Q: The target is the putative catalytic core domain-containing protein of NTP pyrophosphohydrolase MazG, from Sciscionella marina.

Target sequence: MDIFETIQKERQRQEDKWGQQNHDNYRWLAILTEEVGELSQSILHDEFGGRAAGMTRTELIHVAAVAVQWLECMLRNE

Starting nanobody, numbered sequentially along the chain: DVQLVESGGGSVQAGGSLRLSCAASGKPLSRFVVGWFRQAPGKEREGVAAGASKLDWTYYADSVKGRFTVSLDNAENTVYLQMNSLKPEDTALYYCAASTMLFLSGLKPEYVDYWGQGTQVTVSS

Predicted starting complex, target first:
């Protein structure tokens, strides 16, 4: 499975779990920033220990999927 | 809540042209990824062409690049497929499609939200 298909499947998983999300740009930026924070936590835990160690690839896929979801929302609503 | 109705199918000789139309009701197509899939007898439905004009994005299957053009008329809420230099291999039932999700790795039918009923295109040698 290539990288783009992996992101596509995460988008489908998010849709199945949470449904279609409609937010303004300020809220989307906050959501994206939260995911970047989880990516940062994984990186720090890899080095210093912690429960989020080993999650860097997964969190980066989540960051990408949130960016895609934001663009889908802009397509629908702008 | 979106209804899609295709038209413009028919029979044509190889090398000819056809233009398919898909009129939508319910919601503006400009708010979707819109496009065309096709299914030949005994084969799986495959993506042909799609676009999301607000995102300046288009996709064409390798087999149709340079021959087919997808376009959207916002005023008529209609998406078109201009098919030029038609080949017998293009013979299929053509479906209009609309999706709220982007297609990241080719046009896959599993991510389509709305389908039309299909219009037959037959290309004879």
């Amino acid at each position: 499975m290539d990288i783009f298909e992996t992101i596509q499947k995460e988008r489908q998983r998010q849709e199945d779990k949470w449904g279609q999300q409609n937010h303004d740009n300020y809220r989307w930026l906050a959501i994206l920033t939260e995911e970047v924070g989880e990516l940062s936590q994984s990186i720090l835990h890899d080095e210093f220990g912690g429960r989020a160690a080993g999650m860097t690839r997964t969190e980066l896929i989540h960051v990408a999927a949130v960016a895609v979801q934001w663009l889908e929302c802009m397509l629908r609503n702008e | 809540d979106v209804q899609l109705v295709e038209s413009g199918g028919g029979s044509v000789q190889a090398g000819g042209s056809l233009r398919l139309s898909c009129a939508a009701s319910g919601k503006p197509l400009s708010r979707f990824v819109v496009g065309w899939f096709r299914q030949a007898p005994g084969k799986e439905r495959e993506g042909v062409a799609a676009g999301a004009s607000k995102l300046d994005w288009t996709y064409y299957a390798d087999s149709v690049k340079g021959r087919f053009t997808v376009s959207l008329d916002n005023a008529e809420n209609t998406v078109y497929l201009q098919m030029n230099s038609l080949k017998p291999e293009d013979t299929a039932l053509y479906y209009c499609a609309a999706s709220t999700m982007l297609f990241l790795s080719g046009l896959k039918p599993e991510y389509v939200d709305y389908w039309g009923q299909g219009t037959q295109v037959t290309v004879s040698s």

A: All structures and outcomes here are computed rather than measured, with each effect inferred by comparing predicted interfaces.

Q: What does T100S/L104N do in the binder's CDR3?

A: Predicted binding is greatly reduced. In the starting design, binder T100 rests against target R76, while L104 sits among target I7, Q8 and V68 and hydrogen-bonds to Q8 through its backbone. The variant cannot be placed reliably. Polar asparagine probably suits that largely nonpolar patch poorly, though the two replacements are not separated. The starting design remains the parent.

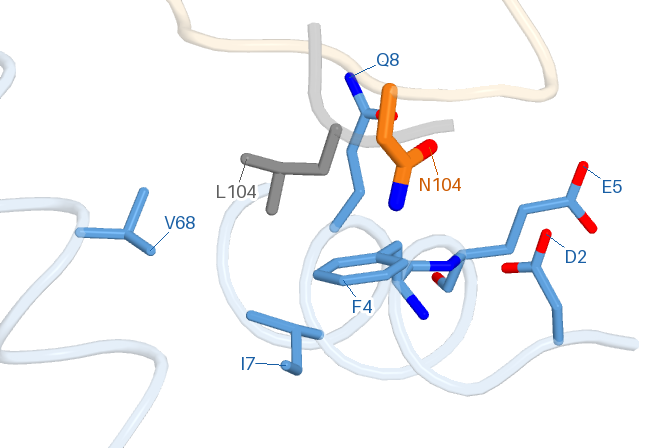
L104N beside target F4, I7, Q8 and V68, with the old side chain gray, the new one orange and target residues blue. Each close-up shows one of several predicted models, with close polar atoms joined by dashes; only those that persist from model to model count as bonds in the text.

Q: And L55Y, in CDR2?

A: This replacement is expected to enhance affinity, and the variant becomes the parent. Leucine touches only target L75, whereas tyrosine lies against L71 and L75 and hydrogen-bonds to the backbone of both. A ring with a polar tip seems to suit this stretch of helix. Binder K54 also gains a bond to the L75 backbone, while binder A52 loses L75 and M101 loses target Q12.

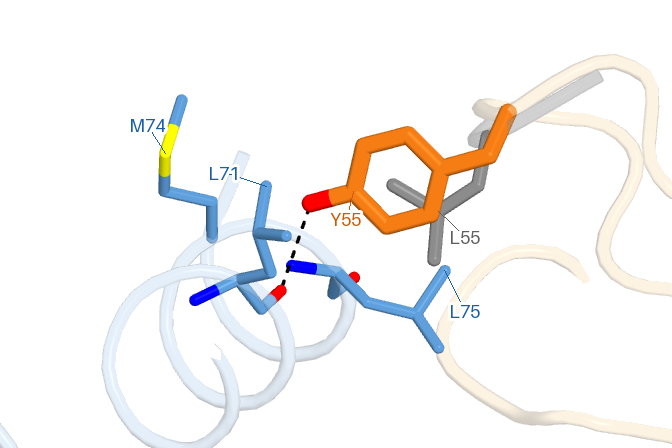
L55Y with target L71, M74 and L75.

Q: What about Y55S at the same position?

A: Predicted binding falls sharply, so tyrosine stays. Serine only grazes target L75 and makes neither backbone bond, and binder K54 shifts from L75 to target E78. A hydroxyl apparently does little without the ring's reach and surface.

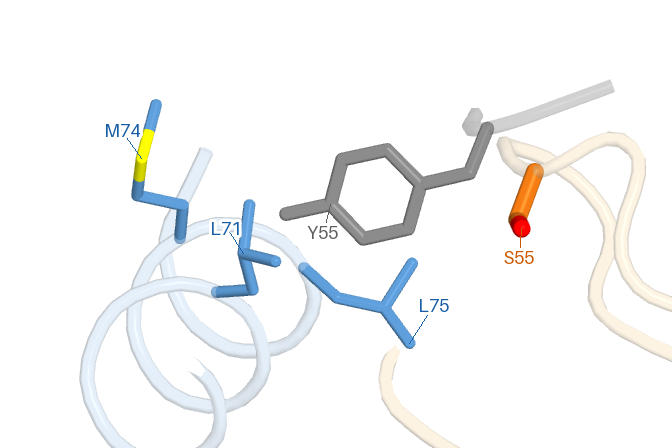
Y55S with target L71, M74 and L75.

Q: How does L102E/L104R fare in CDR3?

A: It is expected to reduce affinity greatly and is dropped. The parent's two leucines make backbone hydrogen bonds to target Q8, and L102 also bonds to E72. No dependable arrangement emerges for the variant. Plausibly, glutamate is repelled by E72, and arginine fits badly where L104 meets target F4, I7 and V68.

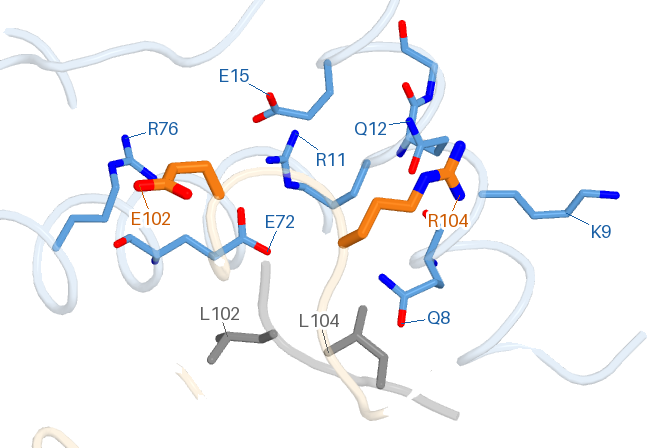
L102E/L104R laid onto the parent's pose, with target residues including Q8, R11, E15 and E72.

Q: The next step is S30E/L102M. What happens?

A: Predicted binding is reduced, and the parent stands. Binder position 30, in CDR1, only brushes target L75 either way, and methionine keeps the leucine's backbone bonds to target Q8 and E72. The contacts do not explain the loss.

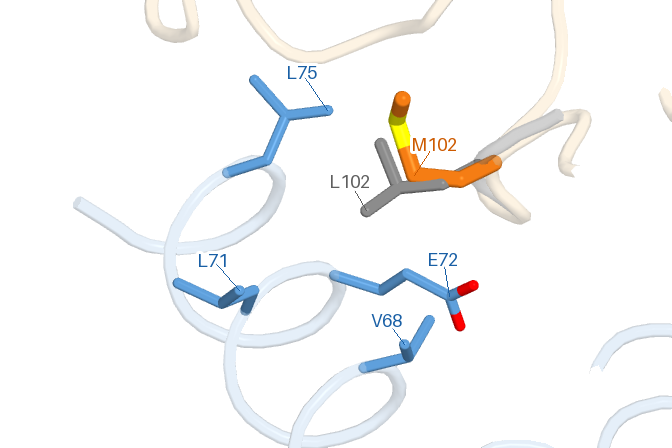
L102M with target V68, L71, E72 and L75.

Q: What comes of F32L/M101R/D113S?

A: Predicted binding is improved, and all three carry forward. In CDR3, M101 lies against target R11, E15 and E72. Arginine there forms a salt bridge with E72 and a hydrogen bond to target Q12, despite approaching the positive R11. Binder position 32 still only skims target L75, and 113 has no lasting contact. The arginine's polar partners are the likeliest explanation, but this step does not isolate it.

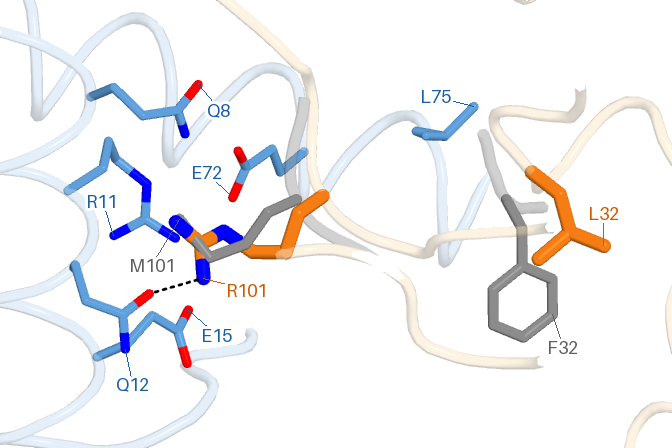
M101R and F32L with target R11, Q12, E15, E72 and L75.

Q: And K54E/K108R?

A: A large drop in affinity is predicted, so both lysines stay. In CDR2, K54 contacts target M74, L75 and E78, while glutamate keeps only L75. In CDR3, arginine preserves the salt bridge from 108 to target E5. Suspicion therefore falls on placing a negative charge near E78, although either replacement could contribute.

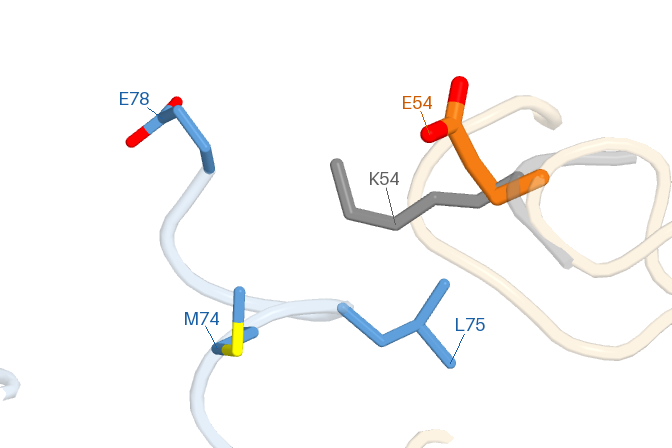
K54E with target M74, L75 and E78.

Q: What is the effect of R31K/Y111L?

A: The pair is expected to enhance affinity and gives the new parent. In CDR1, lysine remains at the fringe of target L75 and R76 and now brushes E78. In CDR3, leucine keeps the tyrosine's contact with target Q8 but gives up Q12. Binder L102 gains contact with target L71, which may reflect better seating of the loop, but neither replacement can be credited alone.

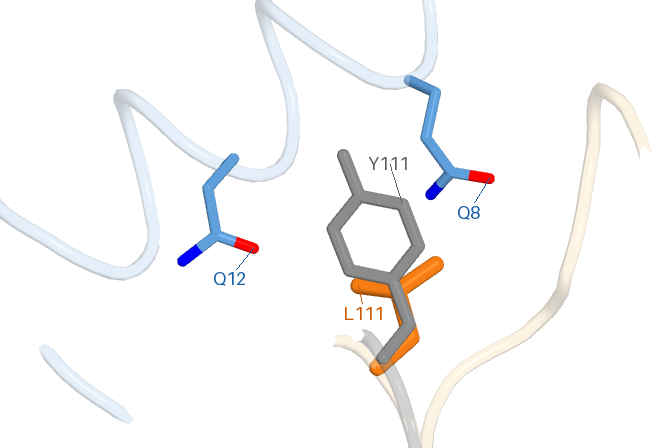
Y111L with target Q8 and Q12.

Q: What about T100M?

A: Predicted binding is essentially unchanged, and threonine is retained. Both side chains lean on target R76, and binder L104 picks up target F4. The longer side chain seems to add little here.

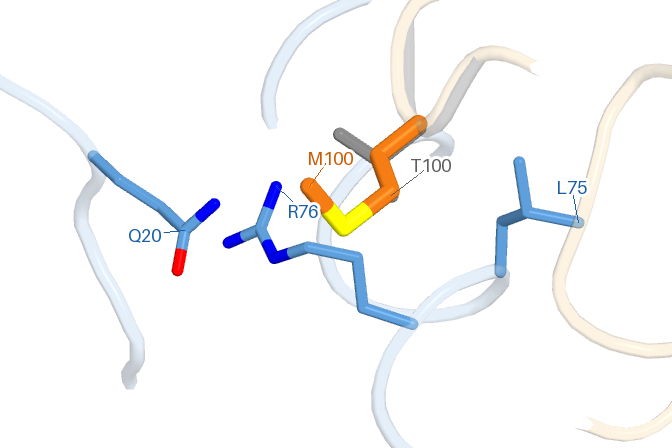
T100M with target Q20, L75 and R76.

Q: How does L32A/V33Y/Y55F compare with the parent?

A: Modelled binding is much weaker, and the variant is set aside. The two CDR1 positions remain marginal to target L75. Phenylalanine, lacking the hydroxyl, loses the bond to the target L71 backbone and lies against M74 and L75, while binder K54 loses M74. The size changes in CDR1 might also disturb the nanobody's own packing.

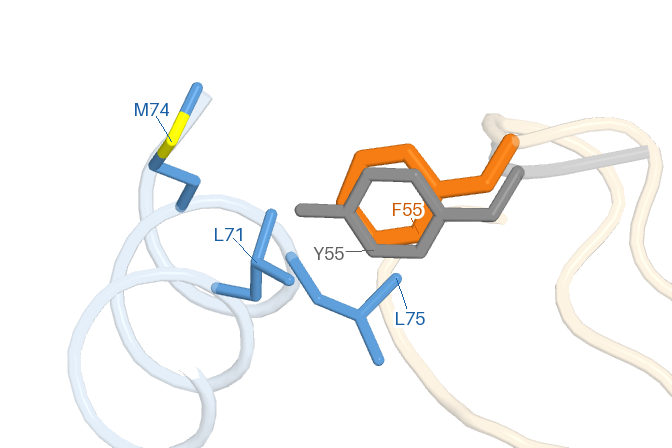
Y55F with target L71, M74 and L75.

Q: And Y55F/K108S?

A: This reduces predicted binding, so neither is kept. Phenylalanine still covers target L71 and L75 but makes no backbone bond, and serine at 108 loses the salt bridge to target E5. Either missing polar link could account for the decline.

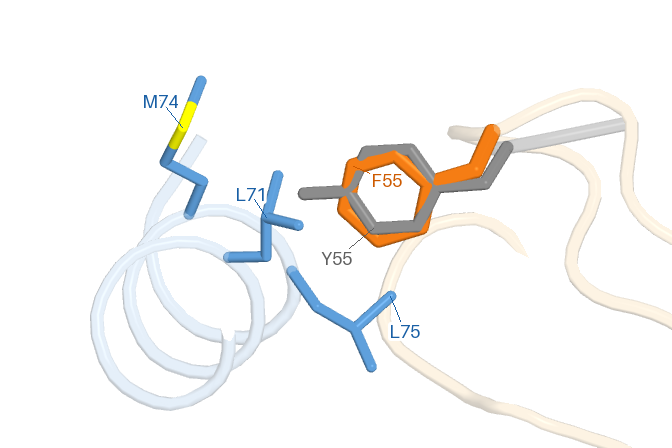
Y55F beside target L71, M74 and L75.

Q: What does K31I/Y55W do?

A: It is expected to reduce affinity, leaving the parent in place. Isoleucine settles against target R76, and tryptophan spreads over target L71, M74 and L75 without the tyrosine's hydrogen bond. Binder K54 loses M74 and L102 loses L71, so the larger ring may displace its neighbours. The replacement at 31 may also share the blame.

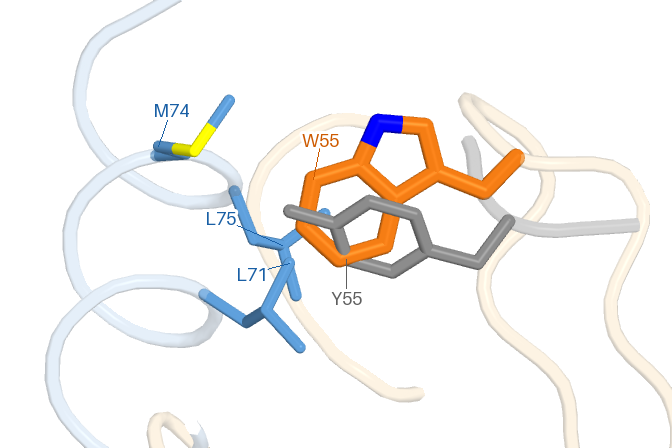
Y55W with target L71, M74 and L75.

Q: What follows from K54Y/F103Q?

A: Predicted binding is greatly reduced, and the pair is discarded. In the parent, binder K54 lies along target M74 and L75, while F103 in CDR3 hardly reaches target Q8. The variant's placement is too uncertain to read contacts from. Tyrosine may fit poorly at 54, or F103 may support the loop's shape.

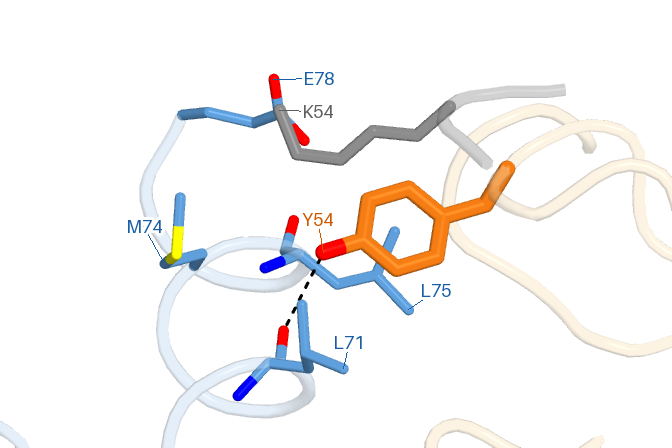
K54Y with target L71, M74, L75 and E78.

Q: How about Y55L/S105E/L111Y?

A: Expected affinity drops steeply, and the parent is kept. Binder S105 hydrogen-bonds to target D2 and nestles against F4 and E5, whereas glutamate puts a negative charge beside both acids. Leucine at 55 loses the backbone bond and only grazes target L71 and L75, while tyrosine at 111 regains target Q12. Repulsion probably adds to the cost of giving up Y55.

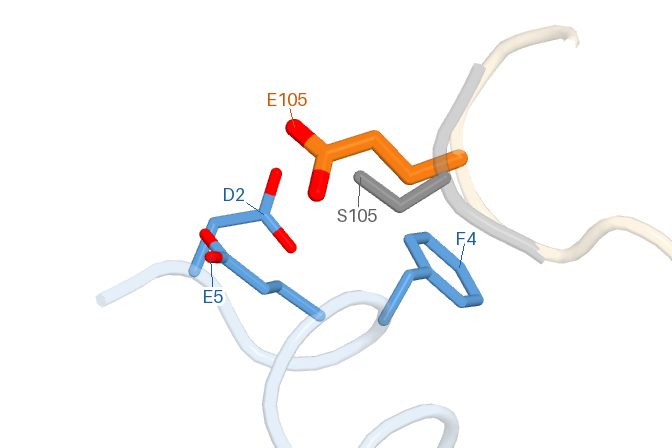
S105E with target D2, F4 and E5.

Q: What does K31L do by itself?

A: It greatly reduces predicted binding, so lysine stays. Both side chains make only glancing contact with target L75, R76 and E78. Binder K54 loses target M74, yet it and Y55 gain bonds to the L75 backbone. These contacts do not explain so large a loss.

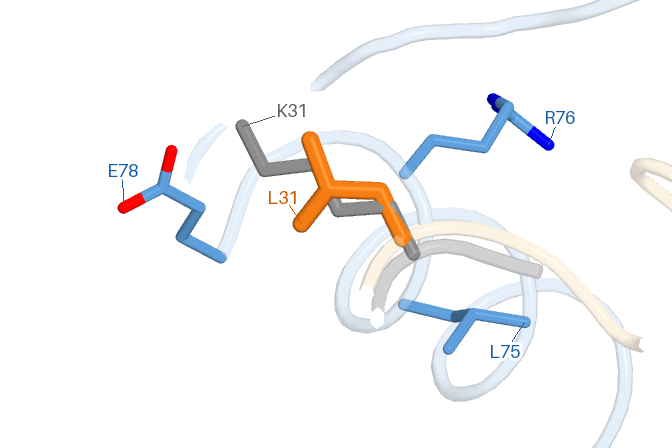
K31L with target L75, R76 and E78.

Q: And K31R/R101M/S105F?

A: Binding is predicted to be far weaker, and none is adopted. The variant has no trustworthy placement. Methionine cannot reproduce the R101 salt bridge to target E72 or its bond to Q12, and phenylalanine may be too bulky where S105 meets target D2. The part played by peripheral position 31 is unknown.

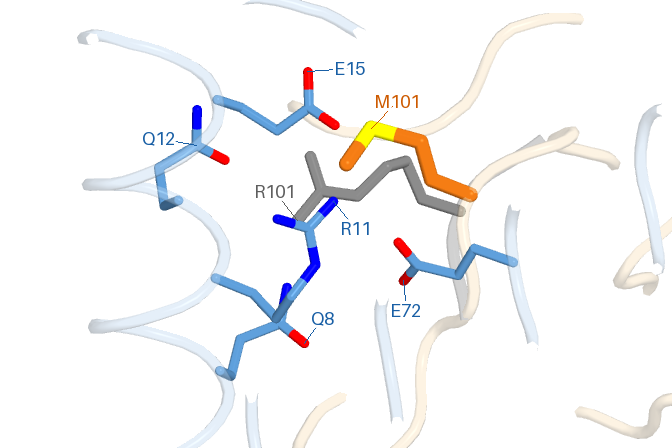
R101M with target Q8, R11, Q12, E15 and E72.

Q: Which design is best overall?

A: The one carrying R31K/F32L/L55Y/M101R/Y111L/D113S. Its predicted binding is greatly improved over the start, and its interface is modelled with confidence.

Final sequence: DVQLVESGGGSVQAGGSLRLSCAASGKPLSKLVVGWFRQAPGKEREGVAAGASKYDWTYYADSVKGRFTVSLDNAENTVYLQMNSLKPEDTALYYCAASTRLFLSGLKPELVSYWGQGTQVTVSS

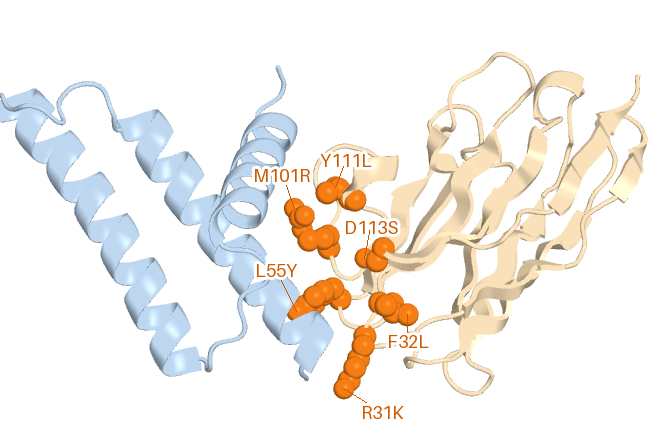
The final complex, with the target pale blue, the binder pale orange and side chains that differ from the start as orange spheres.

Q: What does this target want from a binder?

A: In CDR2, the predictions favor tyrosine at 55, whose ring covers target L71 and L75 while its hydroxyl reaches the backbone. Single replacements support it over leucine and serine, and variants containing phenylalanine or tryptophan also fall short. Beside it, the favored design keeps K54 along target M74 and L75. In CDR1, lysine is preferred to leucine at 31, although it makes little contact.

In CDR3, the evidence comes mostly from combined replacements and is less specific. It favors positive side chains at 101 and 108, paired with target E72 and E5 respectively, and a small hydrogen-bonding residue at 105 next to target D2. Leucines at 102 and 104 provide nonpolar contact while their backbones bond to target Q8 and, for 102, E72. Leucine at 111 also meets Q8, and position 100 accepts threonine or methionine against target R76.

The predictions argue against acidic residues at binder positions 54, 102 and 105, all near target acids, against polar or charged side chains at 104, and against bulk at 105.